# Substitutions in a minibinder against 3-isopropylmalate dehydratase

The surface of 3-isopropylmalate dehydratase covered by this 85-residue minibinder had two parts: a helical face with exposed aromatic and aliphatic side chains, bordered by charged residues, and the edge of a neighboring strand. The binder laid its helices and loops across the face and paired its C-terminal strand with the edge. Every structure and every effect on binding described here was computed, and none was measured.

Target sequence: MKRYIVDNEGNLLEVTDLKAAIFQVAMYLTYEIKNPTKEEEAFHKKRLSYWKDIYSKLVILKQDADKATAIN

Starting binder: GSKKLTREEIEKELEKIKKKIEKEKDPEKKAALERGFRVLLNALEMGLDYEDANAIGNYVASKPSSELPGEEQLDKEFRKIIKIQ

In silico complex, binder last:
Amino acid sequence: MKRYIVDNEGNLLEVTDLKAAIFQVAMYLTYEIKNPTKEEEAFHKKRLSYWKDIYSKLVILKQDADKATAIN
Amino acid sequence: GSKKLTREEIEKELEKIKKKIEKEKDPEKKAALERGFRVLLNALEMGLDYEDANAIGNYVASKPSSELPGEEQLDKEFRKIIKIQ
């Protein structure tokens, strides 16, 4: 079964490994820039909003997959 | 299926990690545990489930800072898992 999400920019994204995708997005969400300029910090904060949206959608896919497994 | 921990269960797990950090004598290993704990707490504040937050916290705690992936490597790994249609 192929899994998809739509990001907050309207792109259709195929998720080929759901657990790995969640892990990688979580790594992005906790990534810290060393000694950022003010511009770098501002850009990073904008990107955090994007990754947080992706994370929430991946969690929904995981919940749906978990429900399908539990129901049999 | 993953099971979500209660707030009380999460607080107990966090206390276990704090005690592990307090007992660690090796400065390098202690620093790694502290980095992992900070990452875990940040992830929880961002709304990640404890399972996910703990997984990345443990990953960070298992490595010296120099072995953690940079942004370019994170992008490379992400592109293997998610494909824009």

Each design was made from, and compared with, the parent sequence, meaning the best binder up to that point. All substitutions were in the binder.

1. Asp52Glu left predicted binding unchanged. In helix 3, the aspartate had touched target Ile22 and hydrogen-bonded to target Tyr55. The longer glutamate instead formed a salt bridge with target Lys62, close to the like charge of target Asp66. Gains and losses may have canceled out.

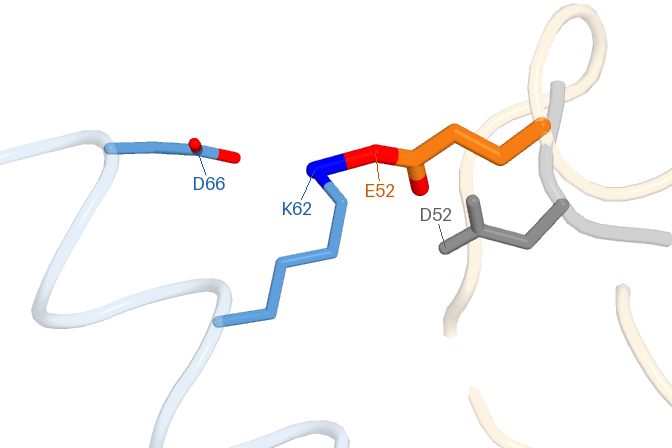
Asp52Glu near target Lys62 and Asp66, with the old binder overlaid on the new pose (old side chain gray, new one orange, target residues blue). Dashes in these pictures mark polar contacts in a single prediction; the description keeps to bonds found in a majority of the models.

2. Met46Ala ranked worse. The methionine in helix 2 had rested against target Leu29, and the variant could not be placed reliably on the target. Alanine may simply have been too short to reach the surface.

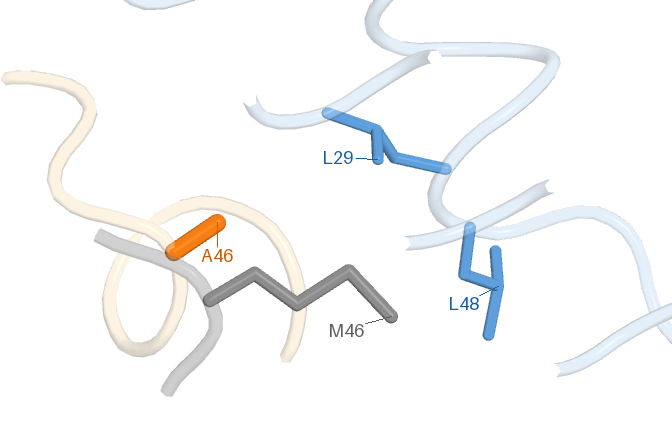
Met46Ala overlaid on the earlier pose, with target Leu29 and Leu48.

3. Asp52Pro + Glu77Leu was predicted to be very harmful. No dependable pose emerged. Proline lacks a backbone NH and could have distorted helix 3, besides removing the hydrogen bond to target Tyr55. Binder Glu77, in helix 4, had only grazed target Gln24, but either substitution could have been responsible.

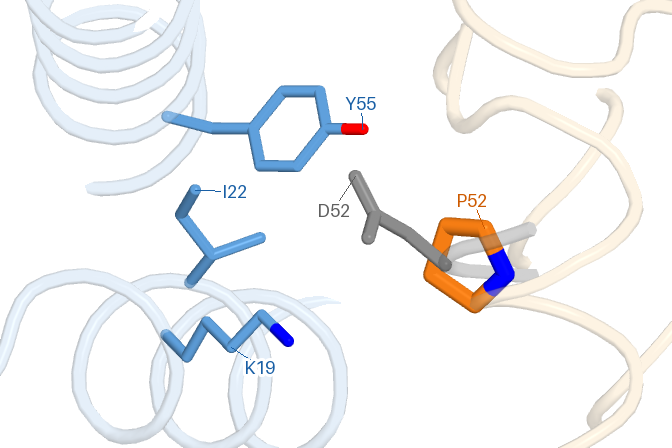
Asp52Pro with target Lys19, Ile22 and Tyr55.

4. Ile84Leu was predicted to be harmless, though no improvement. This strand residue kept its contact with target Leu13 and added one with target Asn11, suggesting that its exact branching mattered little.

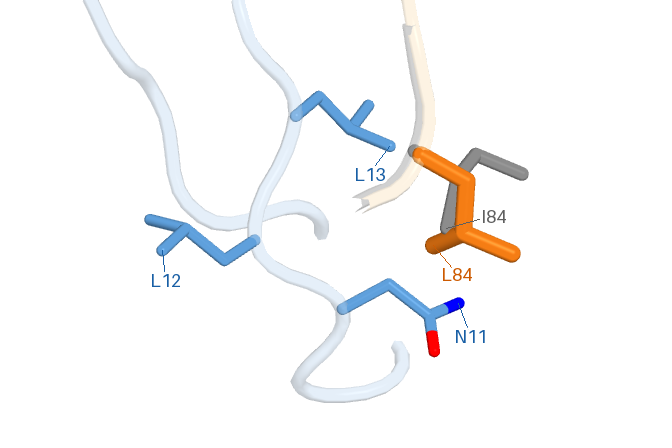
Ile84Leu beside target Asn11, Leu12 and Leu13.

5. With Leu48Phe, computed binding stayed about level. The ring occupied the loop after helix 2 and met the same target residues as leucine, Ala26 and Tyr55. Elsewhere, a salt bridge to target Arg47 appeared and one to target Lys62 disappeared. The extra bulk itself found no new partner.

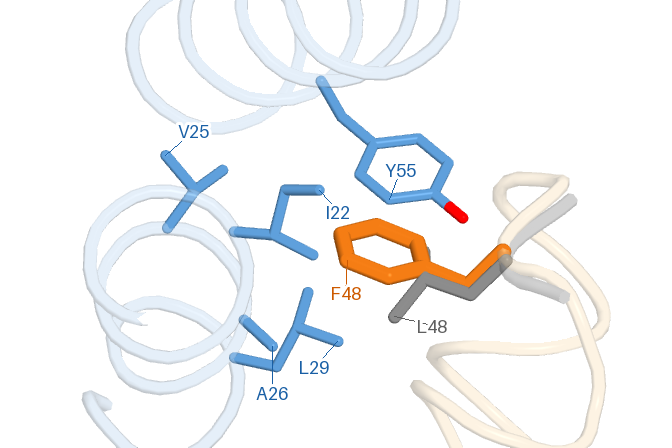
Leu48Phe among target Ile22, Val25, Ala26, Leu29 and Tyr55.

6. Ser65Gln + Ile84Thr ranked about the same as the parent sequence. Binder loop position 65 made no lasting target contact with either side chain. Threonine, which like isoleucine is beta-branched and suits a strand, still lay against target Leu13.

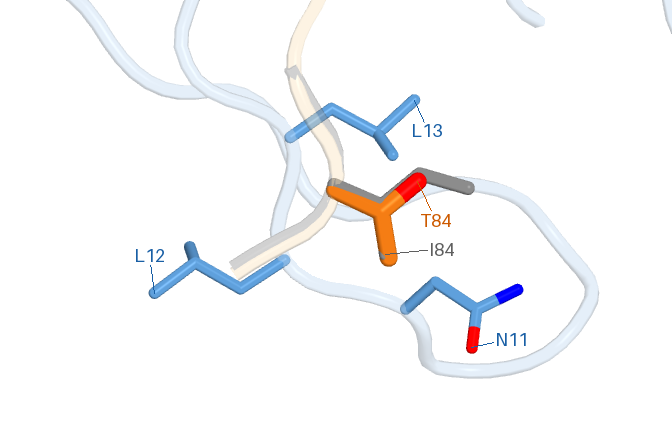
Ile84Thr beside target Asn11, Leu12 and Leu13.

7. Ile82Arg reduced predicted binding. From the binder's strand, isoleucine had nestled among target Leu13, Val15 and Ala21. The variant gave no trustworthy pose, but a long, charged side chain was probably a poor match for that nonpolar patch.

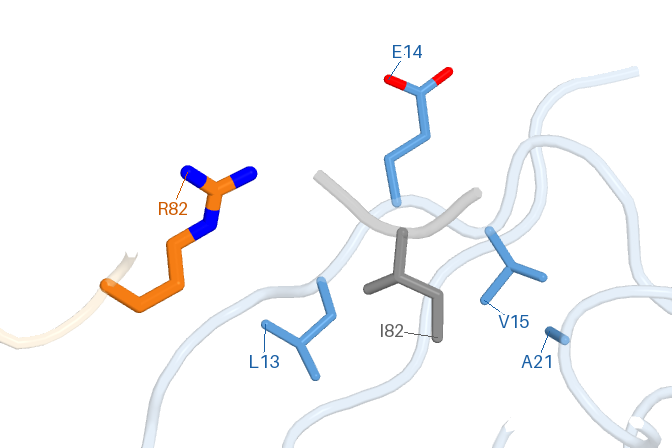
Ile82Arg overlaid on the earlier pose, with target Leu13, Glu14, Val15 and Ala21.

8. Lys83Phe made no appreciable difference to predicted binding. Contact with target Thr16 was lost, while the backbone hydrogen bond to target Glu14 remained. Strands pair through their main chains, which may explain why so different a side chain was tolerated.

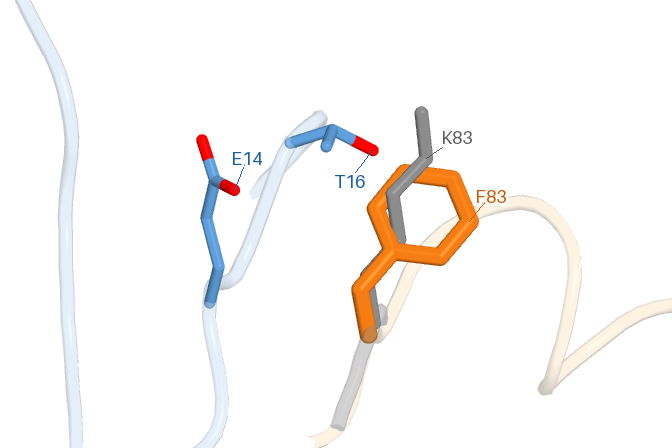
Lys83Phe with target Glu14 and Thr16.

9. Ile81Phe was predicted to be helpful and entered the parent sequence. At the end of helix 4, phenylalanine kept isoleucine's backbone hydrogen bonds with target Thr16 and its packing against target Asp17, Ala20, Ala21 and Gln24. Binder Lys80 gained a backbone hydrogen bond to target Thr16, while binder Asp75 and Phe78 lost contacts with target Tyr28. The broad ring may have covered the small alanines more fully, although its partners were the same.

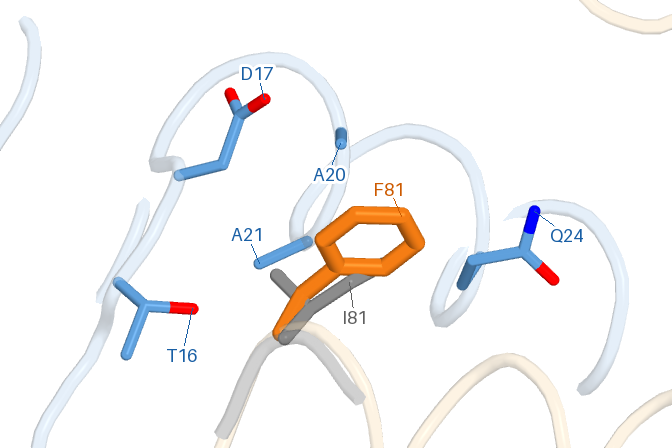
Ile81Phe with target Thr16, Asp17, Ala20, Ala21 and Gln24.

10. Computed binding went down sharply with Ala43Arg. The alanine in helix 2 had just brushed target Thr30, and the variant had no reliable placement. There may have been too little room for arginine, as a light contact need not mean free space.

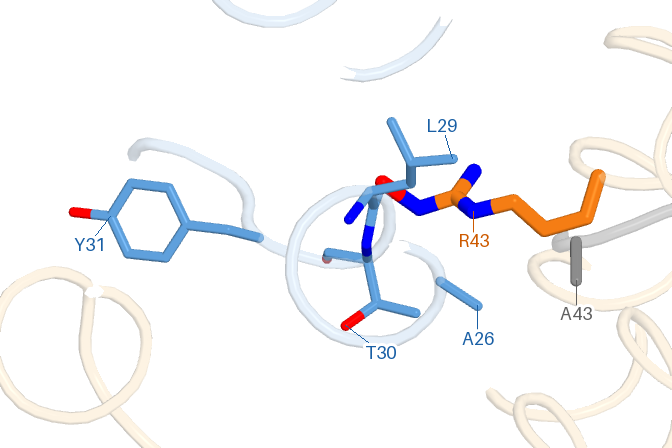
Ala43Arg with target Ala26, Leu29, Thr30 and Tyr31.

11. Asp52Thr ranked worse. The aspartate's contacts with target Ile22 and Tyr55 gave way to a hydrogen bond with target Lys62. The binder shifted, and its Leu48 left target Ala26 and Tyr55. Since glutamate had been tolerated, a negative charge appeared useful at position 52.

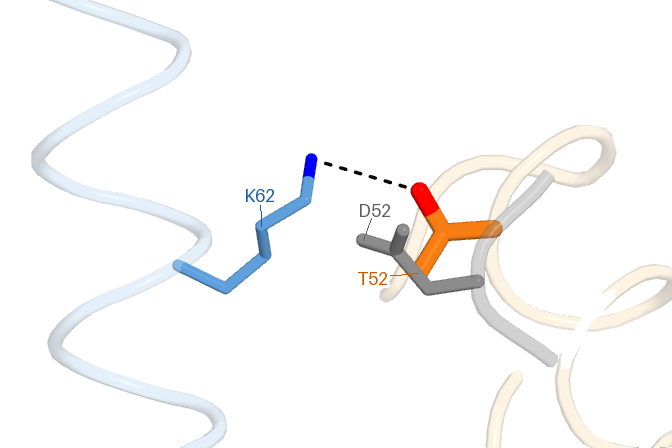
Asp52Thr near target Lys62, with the old binder overlaid on the new pose.

12. Glu77Val greatly reduced predicted binding. Both side chains touched target Gln24, but farther away binder Asp49 and Asp52 lost their hydrogen bonds to target Tyr55. The local contacts did not explain so large a drop. Loss of the charge, or valine's weak preference for helices, may have contributed.

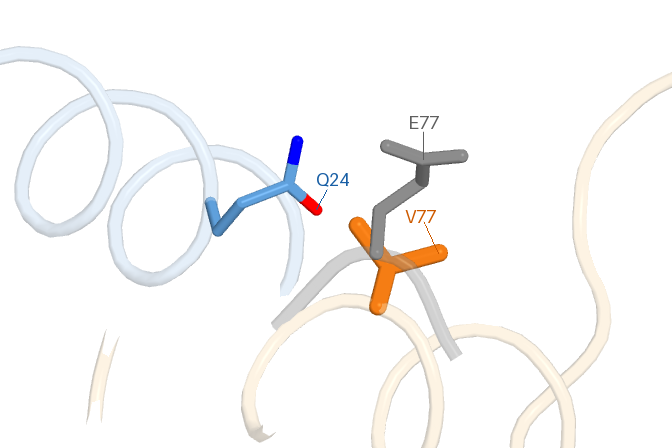
Glu77Val next to target Gln24.

13. Glu77Met + Lys83Thr was predicted to be harmful. Methionine still met target Gln24, and threonine kept the backbone pairing with target Glu14 while losing target Thr16. The effects could not be separated, but Lys83Phe had shed the same contact without penalty, and every design lacking Glu77 had ranked lower. Removal of the glutamate was thus the likelier cause.

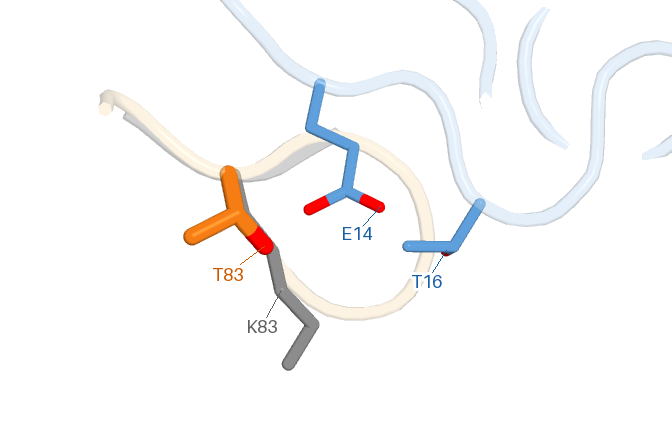
Lys83Thr with target Glu14 and Thr16.

14. Met46Lys + Ser65Glu ranked far better, and both substitutions were carried forward. Methionine had touched target Leu29 and Lys52. In a shifted pose, lysine lay along target Tyr55 and Val59, hydrogen-bonded to target Ser56 and made a backbone hydrogen bond with target Gln63. Its hydrocarbon stem and polar tip plausibly suited this mixed surface. Binder Leu48 moved from target Ala26 and Tyr55 to Val59, and binder Arg35 and Val39 gained contacts with target Thr30 and Ala26, respectively. Binder Glu65 only skimmed target Lys34, where serine had made no steady contact, but neither substitution was tested alone, so the credit belonged to the pair.

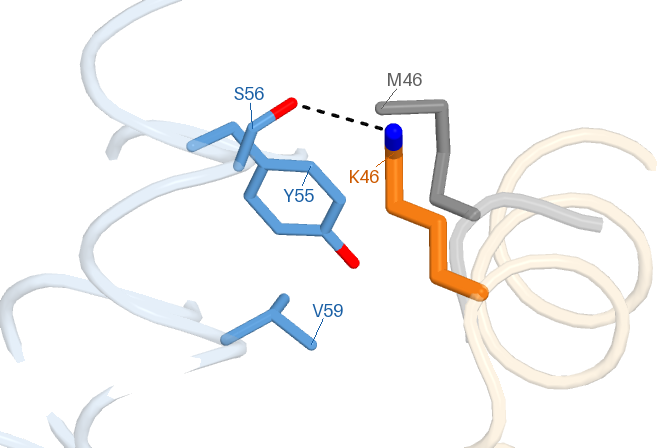
Met46Lys with target Tyr55, Ser56 and Val59, the old binder overlaid on the new pose.

15. Leu74Phe left predicted binding essentially unchanged. In helix 4, leucine had contacted target Tyr28, Tyr31 and Trp51. Phenylalanine added target Gln24 and Val25 but gave up Tyr31 and the backbone hydrogen bond to Tyr28, apparently an even trade.

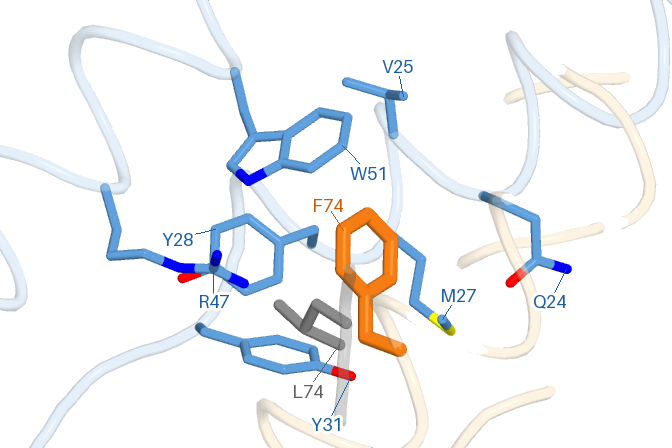
Leu74Phe among target Gln24, Val25, Met27, Tyr28, Tyr31, Arg47 and Trp51.

16. With Leu74Gln, computed binding went up, and this design became the parent sequence. Glutamine no longer touched target Tyr31, but it kept leucine's contacts with target Tyr28 and Trp51 and added a hydrogen bond to the tryptophan. Nearby, binder Pro69 gained packing against target Met27 and Tyr28. An amide can accept a hydrogen bond from the indole NH, which may have been its advantage over both leucine and phenylalanine.

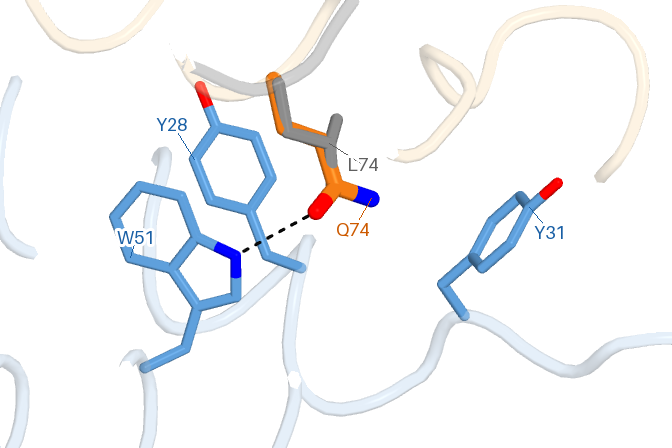
Leu74Gln with target Tyr28, Tyr31 and Trp51.

17. Asn42Lys was predicted to be neutral. The asparagine in helix 2 had made only glancing contact with target Tyr55, and lysine found no steady partner. Binder Lys46 lost its packing against target Tyr55 and Val59 at no evident cost, suggesting that this packing alone did not account for design 14.

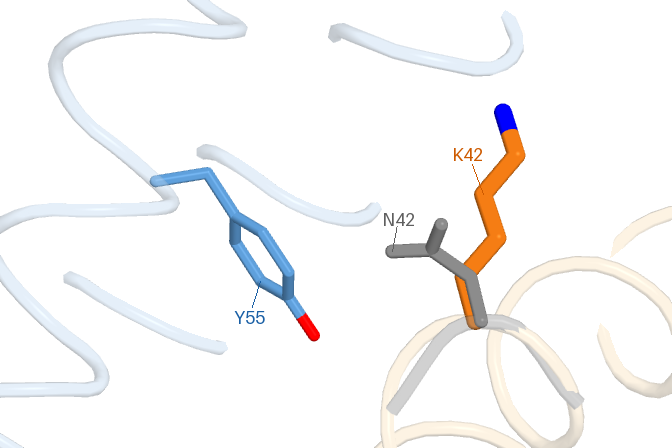
Asn42Lys near target Tyr55.

18. Glu71Gly + Gln74Leu ranked far worse. From the loop before helix 4, glutamate had lain against target Tyr31, His44 and Arg47 and hydrogen-bonded to the histidine, whereas glycine scarcely reached target Tyr28. Restoring leucine removed the hydrogen bonds to target Tyr28 and Trp51. Design 16 implied that this reversal carried part of the cost, and losing the glutamate's contacts probably added to it.

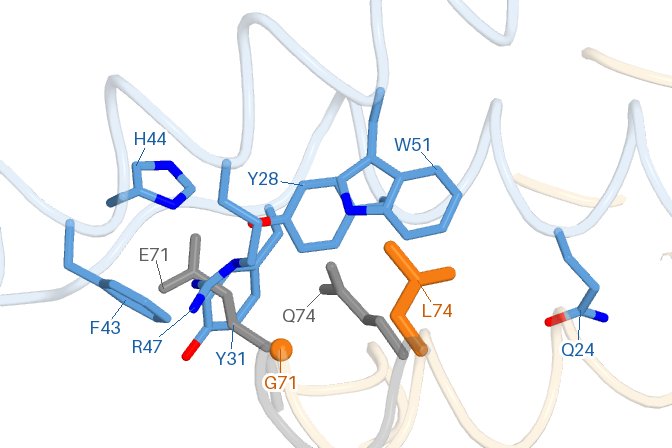
Glu71Gly + Gln74Leu with target Gln24, Tyr28, Tyr31, Phe43, His44, Arg47 and Trp51.

The best binder overall was design 16, which carried Met46Lys + Ser65Glu + Leu74Gln + Ile81Phe. It ranked far better than the start, and its interface was predicted with confidence.

Final binder: GSKKLTREEIEKELEKIKKKIEKEKDPEKKAALERGFRVLLNALEKGLDYEDANAIGNYVASKPESELPGEEQQDKEFRKFIKIQ

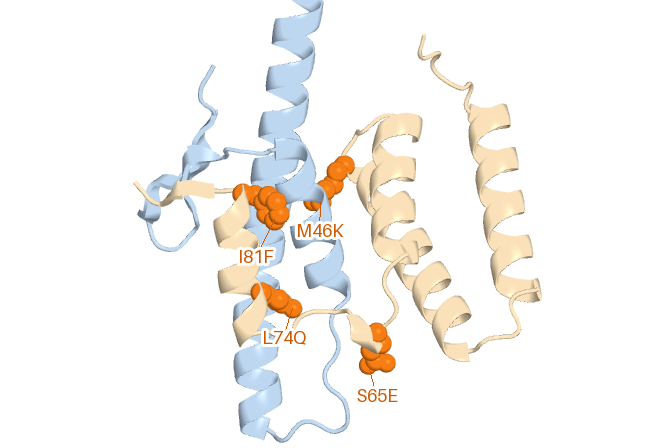
The whole final complex, with the target pale blue, the binder pale orange and the side chains that differ from the start as orange spheres.

Along the target's strand, the predictions favored backbone pairing through binder positions 81, 83 and 85, supported by phenylalanine at 81 and a nonpolar side chain such as isoleucine at 82. Positions 83 and 84 tolerated other side chains. On the helical face, binder Ala55, Ile56, Tyr59 and Val60 covered the nonpolar patch around target Phe23 and Met27, and binder Phe78 met target Val25 and Trp51, although none of these was varied.

Around that core, the predictions favored side chains able both to pack and to hydrogen-bond: glutamine at 74 for target Trp51, probably glutamate at 71 for target His44, and lysine at 46 for target Ser56. That lysine was favored jointly with glutamate at 65, which formed a salt bridge with target Lys34 in the final model. Acidic residues were best kept at binder positions 52 and 77. The substitutions to avoid were arginine at 43 or 82, alanine at 46, threonine at 52 and valine at 77, with proline at 52, glycine at 71 and other nonpolar residues at 77 also suspect.